# Fitting a nanobody to a DUF3024 domain-containing protein

The site on this target, a DUF3024 domain-containing protein from Amycolatopsis, mixes charged side chains with nonpolar ones across helices, strands and loops. A binder must cover the oily patches while replacing the hydrogen bonds that polar groups lose when water is pushed aside.

Target sequence: MAIPELALRQIERWCAQRVPEHLRDRLRVECRVRDGVVTIVELRTDDDSEQGIAQLRFDEFGIWSMLRSDGRGGWLADPDAPVASTPPPLLSEI

Starting nanobody: QVQLQESGGGLVQAGGSLRLSCAASGSILIIDAAGWYRQAPGKQREFVAISLSISTYYAGSVKGRFTISRDNAKNTVYLQMNSLEPEDTAVYYCNVQQGDDAYWGQGTQVTVSA

The predicted pose of the binder on its target:
């Protein structure tokens, strides 16, 4: 199921607001969309490294859920994270 | 309307450690970012470390030796400085961002002798 355009804009805005302007030449937060999954990563442009932060998943019933990075390129369920019909409740838990 | 007070600076021999503190007071809501910067005599102020909502980030010259942390209950930001080198000698400044506003402390001197 395709991600709603408004929801994607909410996620993109959240990502854009994570890093103070004066550090954006060194550090950025990016969202990457594939097939109803939005992967949020931190990019460190001075050493070209990246670290996963979270995945937001939009299912066939229109419900968002979240996985957290395990720090090793994998993803873990967070049993305390909400499920919601829109991204903001999940974004606030990251 | 936020005041920042740095403390913990001083004179230390190379290889030693110091812990800087930055206490925030006044109209404090939610600190979006808190960081440390330093300025040596005759040089421009340079970035040292920042605590963001999602991560911490360090200048390459201090990574692995310095650790930033927060105590939100006390509205205080810390910088633990280990394995100090003479090149770390500078005035260290705390910076706090709250919404669109940025606040700076007056600085605390750190001097590392050979």
């Amino acid at each position: 199921m395709a991600i709603p355009e408004l929801a994607l804009r909410q996620i993109e805005r959240w990502c854009a607001q994570r890093v103070p302007e004066h550090l954006r030449d060194r550090l950025r937060v990016e969202c990457r969309v594939r097939d109803g999954v939005v992967t949020i990563v931190e990019l460190r442009t001075d050493d070209d490294s990246e670290q996963g932060i979270a995945q937001l998943r939009f299912d066939e019933f229109g419900i968002w859920s979240m996985l957290r990075s395990d720090g090793r390129g994998g993803w873990l369920a967070d049993p305390d994270a909400p499920v919601a019909s829109t991204p903001p409740p999940l974004l606030s838990e990251i | 309307q936020v005041q920042l007070q740095e403390s913990g600076g001083g004179l230390v021999q190379a290889g030693g450690s110091l812990r800087l503190s930055c206490a925030a007071s006044g109209s404090i809501l939610i600190i979006d970012a808190a960081g440390w910067y330093r300025q040596a005599p005759g040089k421009q102020r340079e970035f040292v470390a920042i605590s963001l909502s999602i991560s911490t980030y360090y200048a390459g010259s201090v990574k692995g030796r310095f650790t930033i942390s927060r105590d939100n209950a006390k509205n205080t930001v810390y910088l633990q400085m280990n394995s100090l080198e003479p090149e770390d000698t500078a005035v260290y400044y705390c910076n706090v961002q709250q919404g669109d506003d940025a606040y700076w402390g007056q600085g605390t001197q750190v001097t590392v002798s050979a």

All structures and outcomes here are computed predictions, with no experimental confirmation. Numbering runs sequentially along each chain, not by an antibody scheme. Each trial mutates the baseline, the best binder so far, in its binding loops (CDR1, CDR2 and CDR3).

## Trial 1: I to F at position 50, Q to Y at position 97

Binder I50 in CDR2 and Q97 in CDR3 both touch target P20, and I50 also meets target L23. Would these mutations change binding?

Result: No, predicted binding is essentially unchanged, and the baseline stays. Both rings touch target P20, and binder F50 adds target L27 as the pose shifts, apparently without net benefit.

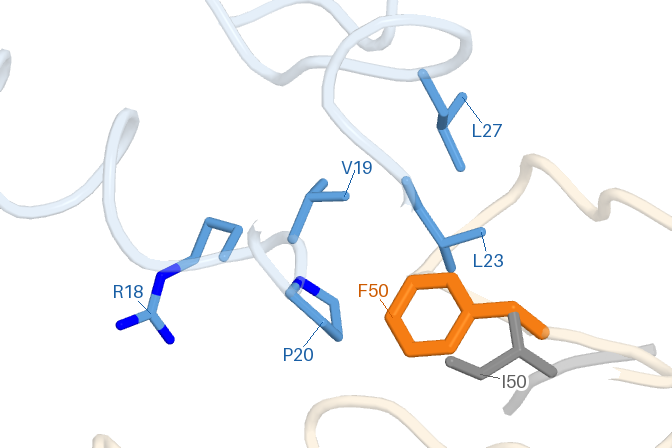
I to F at position 50 near target P20, L23 and L27, with the old side chain gray, the new one orange and target residues blue. Dashes in these pictures mark polar contacts in a single prediction; the text goes by what most predictions agree on, which may be fewer bonds.

## Trial 2: A to S at position 33, S to T at position 55

Binder A33 in CDR1 has no steady contact, while S55 in CDR2 hydrogen-bonds to target E42. Would you expect these mutations to destabilise the complex?

Result: No, it is predicted to be greatly stabilised, and both carry forward. Binder S33 bonds to the backbone of target R18. Binder T55 keeps its bond to target E42, adds a backbone bond, and packs against target E42 and R44. The added hydroxyl and methyl may each help seat a loop.

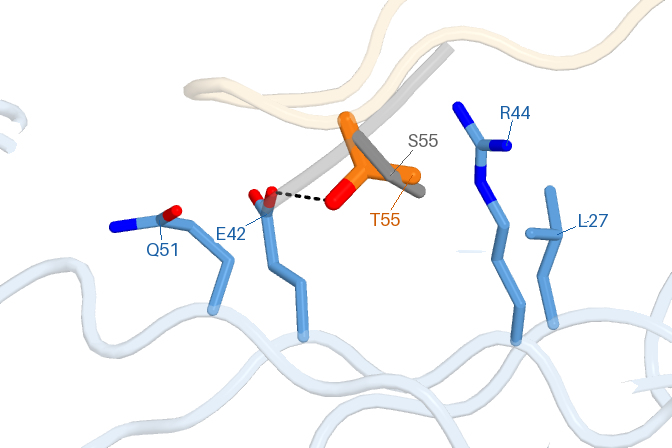
S to T at position 55 near target E42 and R44, with the old binder laid onto the new pose.

## Trial 3: I to V at position 30, S to R at position 53

Binder I30 touches target S92. Binder S53 bonds to target R18 and E42 and touches target I53. Is this variant worse at binding?

Result: No, the predictions are comparable, and the baseline stays. Binder V30 makes only glancing contact. Binder R53 bonds to the backbone of target I94, perhaps offsetting several lost bonds to target R18.

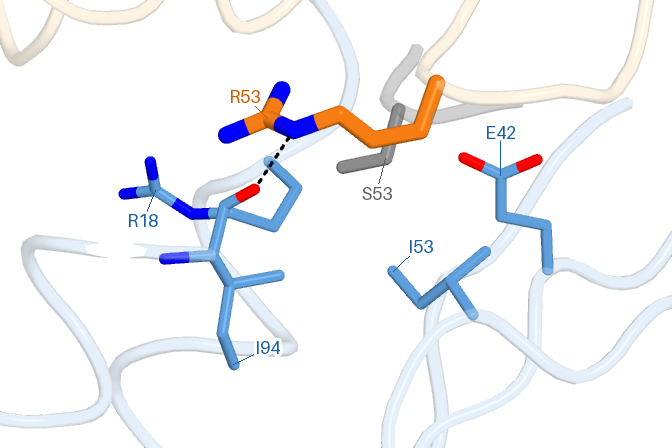
S to R at position 53 near target R18, E42 and I94.

## Trial 4: L to S at position 29, I to S at position 54

Binder L29 has no steady contact. Binder I54 lies against target Q51 and I53, with a backbone bond to target E42. Would two serines change binding?

Result: Yes, predicted binding is far weaker. Binder S29 remains unengaged, while S54 trades its packing for another bond to target E42. Three bonds to target R18 also vanish, but trial 3 tolerates that, so lost packing seems the likelier cause.

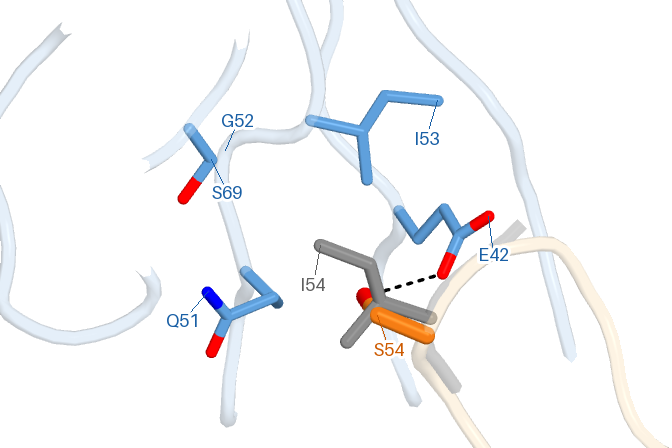
I to S at position 54 near target E42, Q51 and I53.

## Trial 5: I to M at position 30, L to E at position 52

Binder I30 meets target S92, and binder L52 rests against target V19 and E42. Would you expect these mutations to destabilise the complex?

Result: Yes, it is predicted to be severely destabilised. No reliable pose emerges, but an acid at position 52 would plausibly repel target E42.

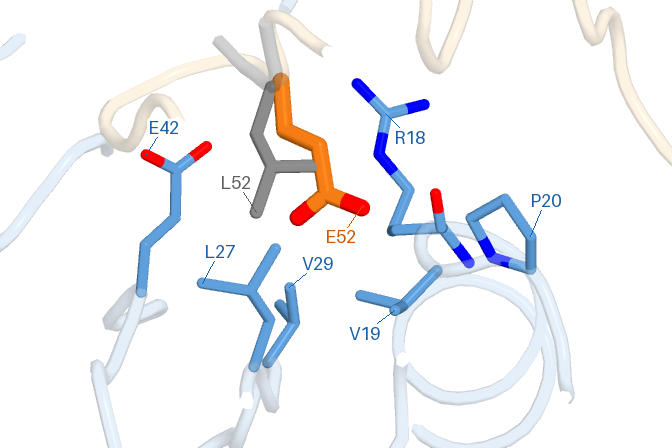
L to E at position 52, laid onto the earlier pose near target V19 and E42.

## Trial 6: L to F at position 52, S to R at position 53

Binder L52 touches target V19 and E42, while binder S53 contacts target R18, E42 and I53. Is the bulkier variant worse at binding?

Result: Yes, it is predicted to be far worse, and its placement is uncertain. Since trial 3 tolerates the arginine, crowding by phenylalanine is the stronger suspect.

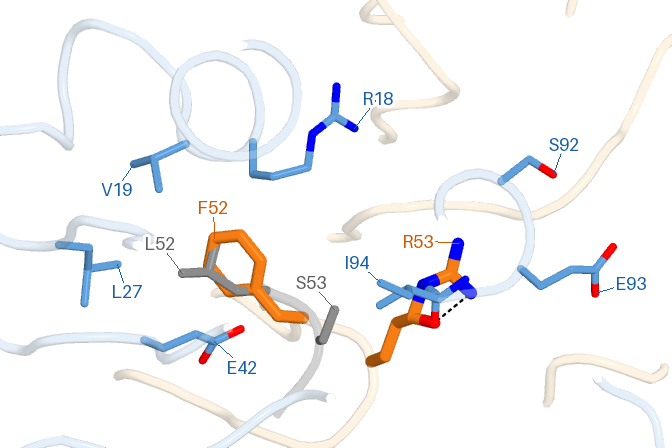
L to F at position 52 and S to R at position 53 near target R18, V19 and E42.

## Trial 7: D to E at position 32, T to S at position 56

Binder D32 holds target R18 through a salt bridge, packing and a backbone bond. Binder T56 makes a backbone bond to target R44. Would these conservative mutations change binding?

Result: Yes, modelled binding is weaker. Binder E32 keeps all three interactions, but S56 only grazes target R44. Threonine's branched side chain may help hold the backbone in bonding position.

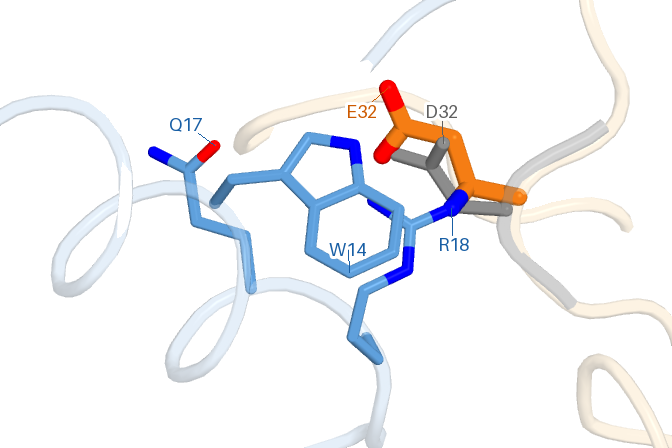
D to E at position 32 near target W14, Q17 and R18.

## Trial 8: L to F at position 52, T to N at position 55

Binder L52 and T55 both contact target E42, and touch target V19 and R44 respectively. Would you expect this pair to destabilise the complex?

Result: Yes, predicted stability falls sharply, leaving no dependable pose. Phenylalanine may again be too bulky, though asparagine could also disturb the fit.

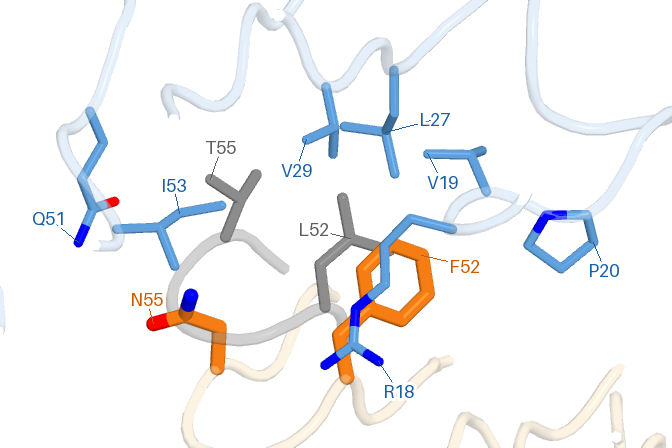
L to F at position 52 and T to N at position 55 near target V19, L27 and Q51.

## Trial 9: I to Y at position 54, D to Q at position 100

Binder I54 covers target Q51 and I53. Binder D100 in CDR3 forms a salt bridge with target R13 and bonds to target Q17. Is this variant worse at binding?

Result: Yes, it is predicted to be worse. Binder Y54 adds contacts with target S69, but binder Q100 loses the bridge and only brushes target Q17. That loss, with two lost CDR1 contacts, probably outweighs the gain.

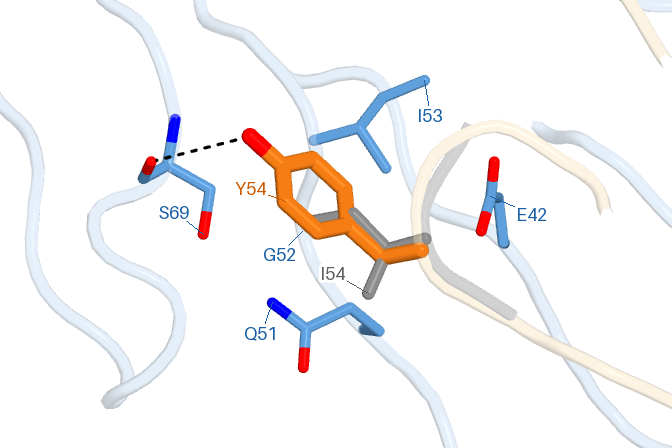
I to Y at position 54 near target Q51, I53 and S69.

## Trial 10: S to N at position 53, Y to P at position 57

Binder S53 bonds to target R18 and E42, and binder Y57 lies against target R26 and L27. Would these mutations change binding?

Result: Yes, expected binding is far weaker, with no trustworthy pose to inspect. Proline removes an aromatic ring and restricts the backbone, which could distort CDR2.

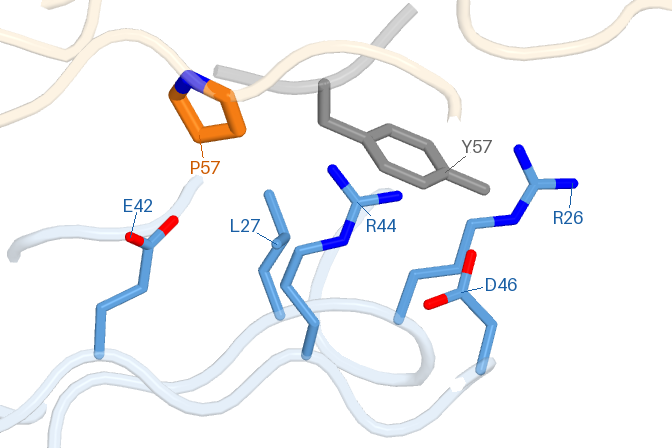
Y to P at position 57 near target R26, L27 and R44.

## Trial 11: I to S at position 31, S to T at position 53

Binder I31 only grazes target R18, while binder S53 contacts target R18, E42 and I53. Would you expect these mutations to destabilise the complex?

Result: No, it is predicted to be stabilised, and both join the baseline. Binder S31 has no steady partner, and T53 keeps target E42 and I53 but releases R18. Other contacts disappear too, so the contacts do not explain this gain.

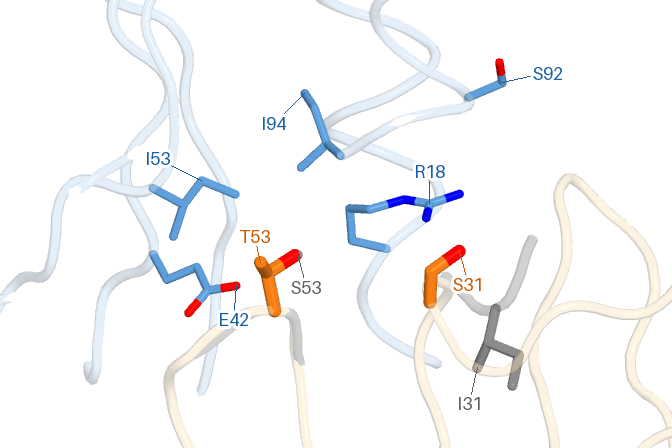
S to T at position 53 and I to S at position 31 near target R18, E42 and I53.

## Trial 12: S to Y at position 33, I to L at position 54

Binder S33 bonds to the backbone of target R18, and binder I54 touches target Q51 and I53. Is this variant worse at binding?

Result: Yes, computed binding is worse. Binder L54 preserves isoleucine's contacts, while Y33 exchanges the hydrogen bond for packing against target P20. Tyrosine may be too large for this spot.

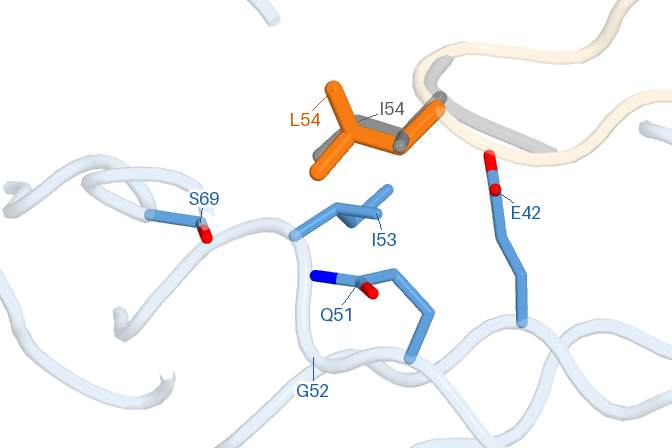
I to L at position 54 near target E42, Q51 and I53.

## Trial 13: S to W at position 33, I to T at position 54

Again, binder S33 engages target R18, while binder I54 contacts target E42, Q51 and I53. Would these mutations change binding?

Result: Yes, predicted binding is far weaker. Binder W33 covers target R18, V19 and P20, but binder T54 scarcely reaches target I53. Binder positions 53 to 55 all lose their backbone bonds to target E42, suggesting that CDR2 is dislodged.

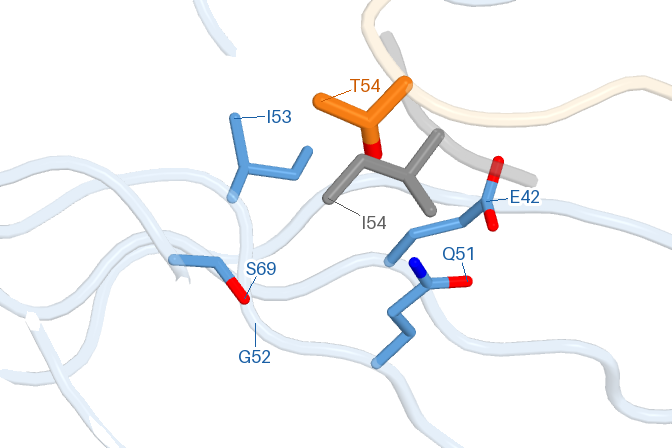
I to T at position 54 near target E42, Q51 and I53.

## Trial 14: D to N at position 32, Q to L at position 97

Binder D32 forms a salt bridge with target R18, and binder Q97 now only brushes target Q17 and P20. Would you expect these mutations to destabilise the complex?

Result: No, predicted stability rises, and both carry forward. Binder N32 hydrogen-bonds to target R18, and binder L97 packs against target P20. Binder S31 gains bonds to target W14 and L91, and binder I30 meets target E93. Both the nonpolar match with proline and a reseated CDR1 may contribute.

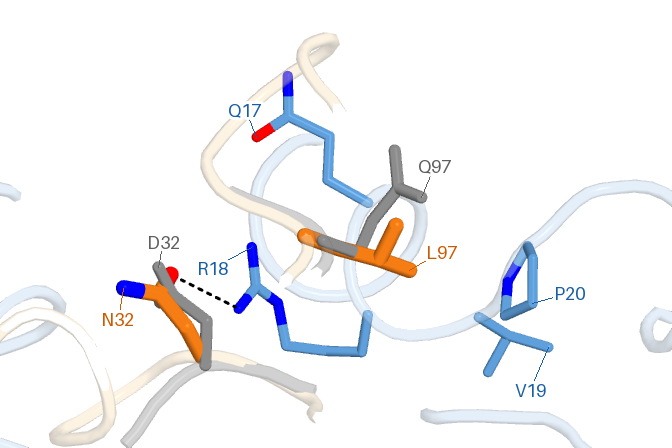
Q to L at position 97 and D to N at position 32 near target R18 and P20.

## Trial 15: S to D at position 33, T to N at position 55

Binder S33 bonds to the backbone of target R18, while binder T55 contacts target E42 and R44. Is this variant worse at binding?

Result: Yes, it is predicted to be far worse, without a credible pose. Aspartate cannot donate a hydrogen bond as serine does, and the same asparagine appears in trial 8, so either could be responsible.

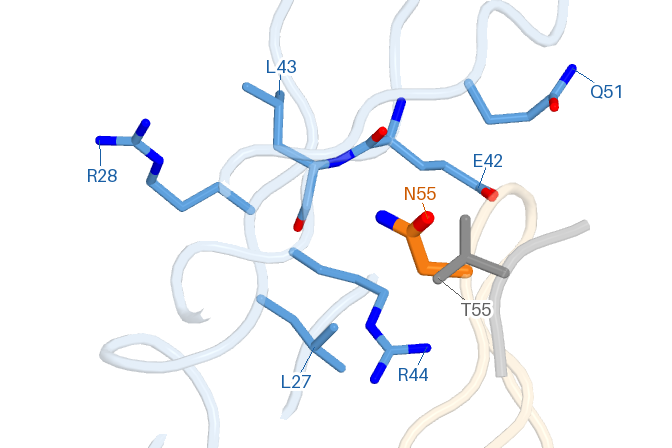
T to N at position 55, laid onto the earlier pose near target E42 and R44.

## Trial 16: S to K at position 31, L to I at position 52

Binder S31 bonds to target W14, R18 and L91, and binder L52 touches target V19 and E42. Would these mutations change binding?

Result: Yes, modelled binding is far weaker. Binder K31 trades three hydrogen bonds for a salt bridge with target E93, and binder I52 swaps target V19 for L27. A backbone bond to target E42 also disappears. One bridge probably cannot repay these disruptions.

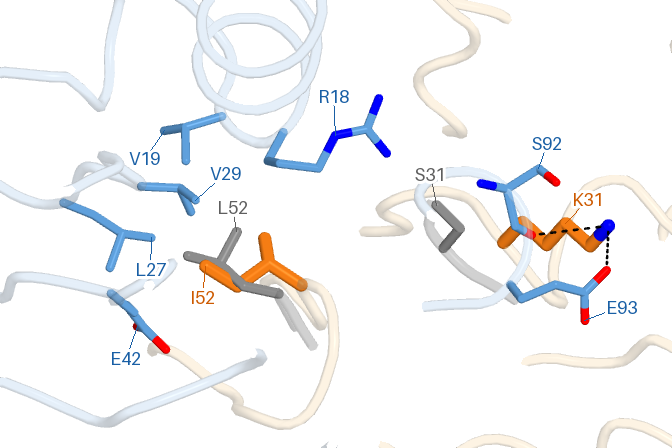
S to K at position 31 and L to I at position 52 near target V19, E42 and E93.

## Trial 17: T to S at position 55, L to Q at position 97

Binder T55 packs against target E42 and R44, and binder L97 against target P20. Would you expect restoring the starting residues to destabilise the complex?

Result: Yes, predicted stability drops. Binder S55 keeps target E42 but loses R44, while binder Q97 still touches target P20. The salt bridge to target R13 also goes. Reduced nonpolar contact at either position may contribute.

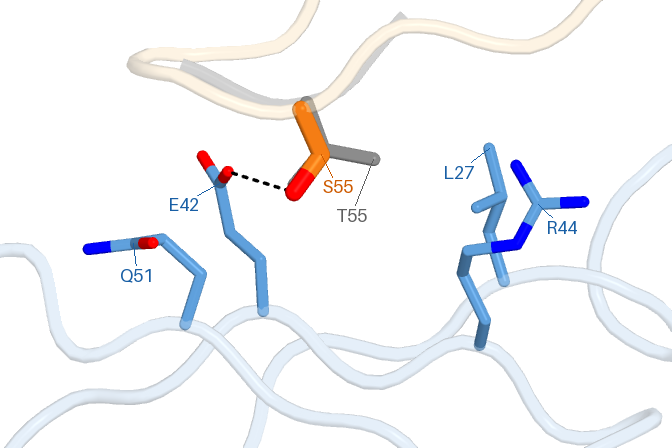
T to S at position 55 near target E42 and R44.

## Trial 18: S to V at position 31, N to Y at position 32

Binder S31 bonds to target W14, R18 and L91, and binder N32 to target R18. Is this variant worse at binding?

Result: Yes, it is predicted to be worse. Binder Y32 packs broadly, including against target W14 and R18, and bonds to target E42, but binder V31 makes no steady contact. Losing serine's bonds probably costs more than the ring supplies.

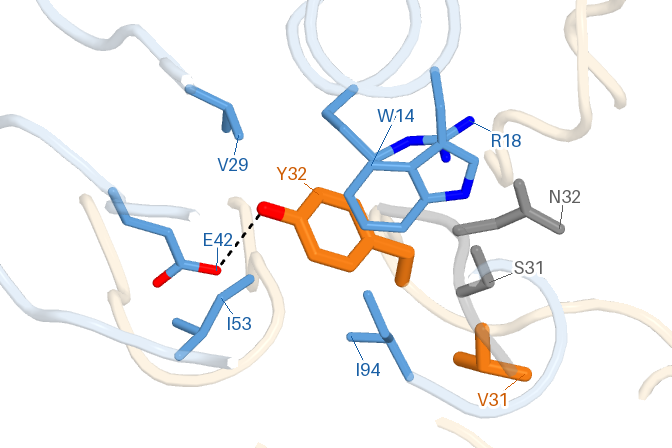
S to V at position 31 and N to Y at position 32 near target W14, R18 and E42, with the old binder laid onto the new pose.

## What this target wants from a binder

The best design comes from trial 14 and is predicted to bind far better than the start. Its new residues are S31, N32, S33, T53, T55 and L97.

Final sequence: QVQLQESGGGLVQAGGSLRLSCAASGSILISNSAGWYRQAPGKQREFVAISLTITTYYAGSVKGRFTISRDNAKNTVYLQMNSLEPEDTAVYYCNVLQGDDAYWGQGTQVTVSA

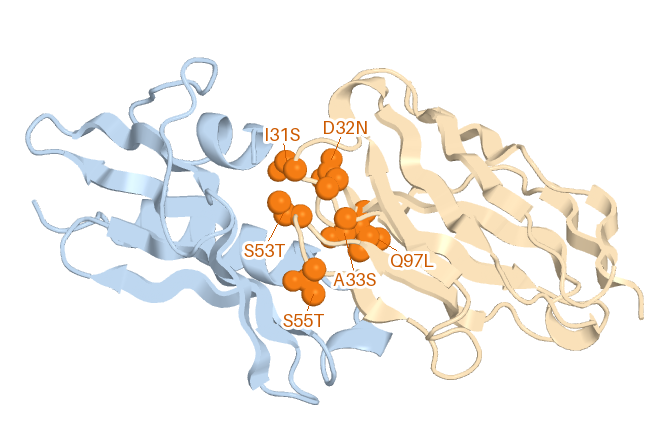
The final complex, with the target pale blue, the binder pale orange and side chains that differ from the start as orange spheres.

Because mutations come in pairs, preferences at single positions are inferences. In CDR2, the predictions favor backbone bonds from binder positions 53 to 56 to target E42 and R44, with threonines at 53, 55 and 56 and isoleucine at 54. On either side, binder L52 covers target V19, and binder Y57 lies against target R26 and L27.

In CDR1, they favor small polar residues at positions 31 to 33, bonding to target W14, R18 and L91. Binder Y37, F47, I50 and L97 supply aromatic or aliphatic surfaces for target P20, H22 and L23, while an acid at binder position 100 pairs with target R13.

The predictions disfavor variants that replace binder L52, put bulk or charge at 33, make 54 small and polar, or introduce asparagine at 55 or proline at 57. They also disfavor gaining new contacts at the expense of binder S31's hydrogen bonds.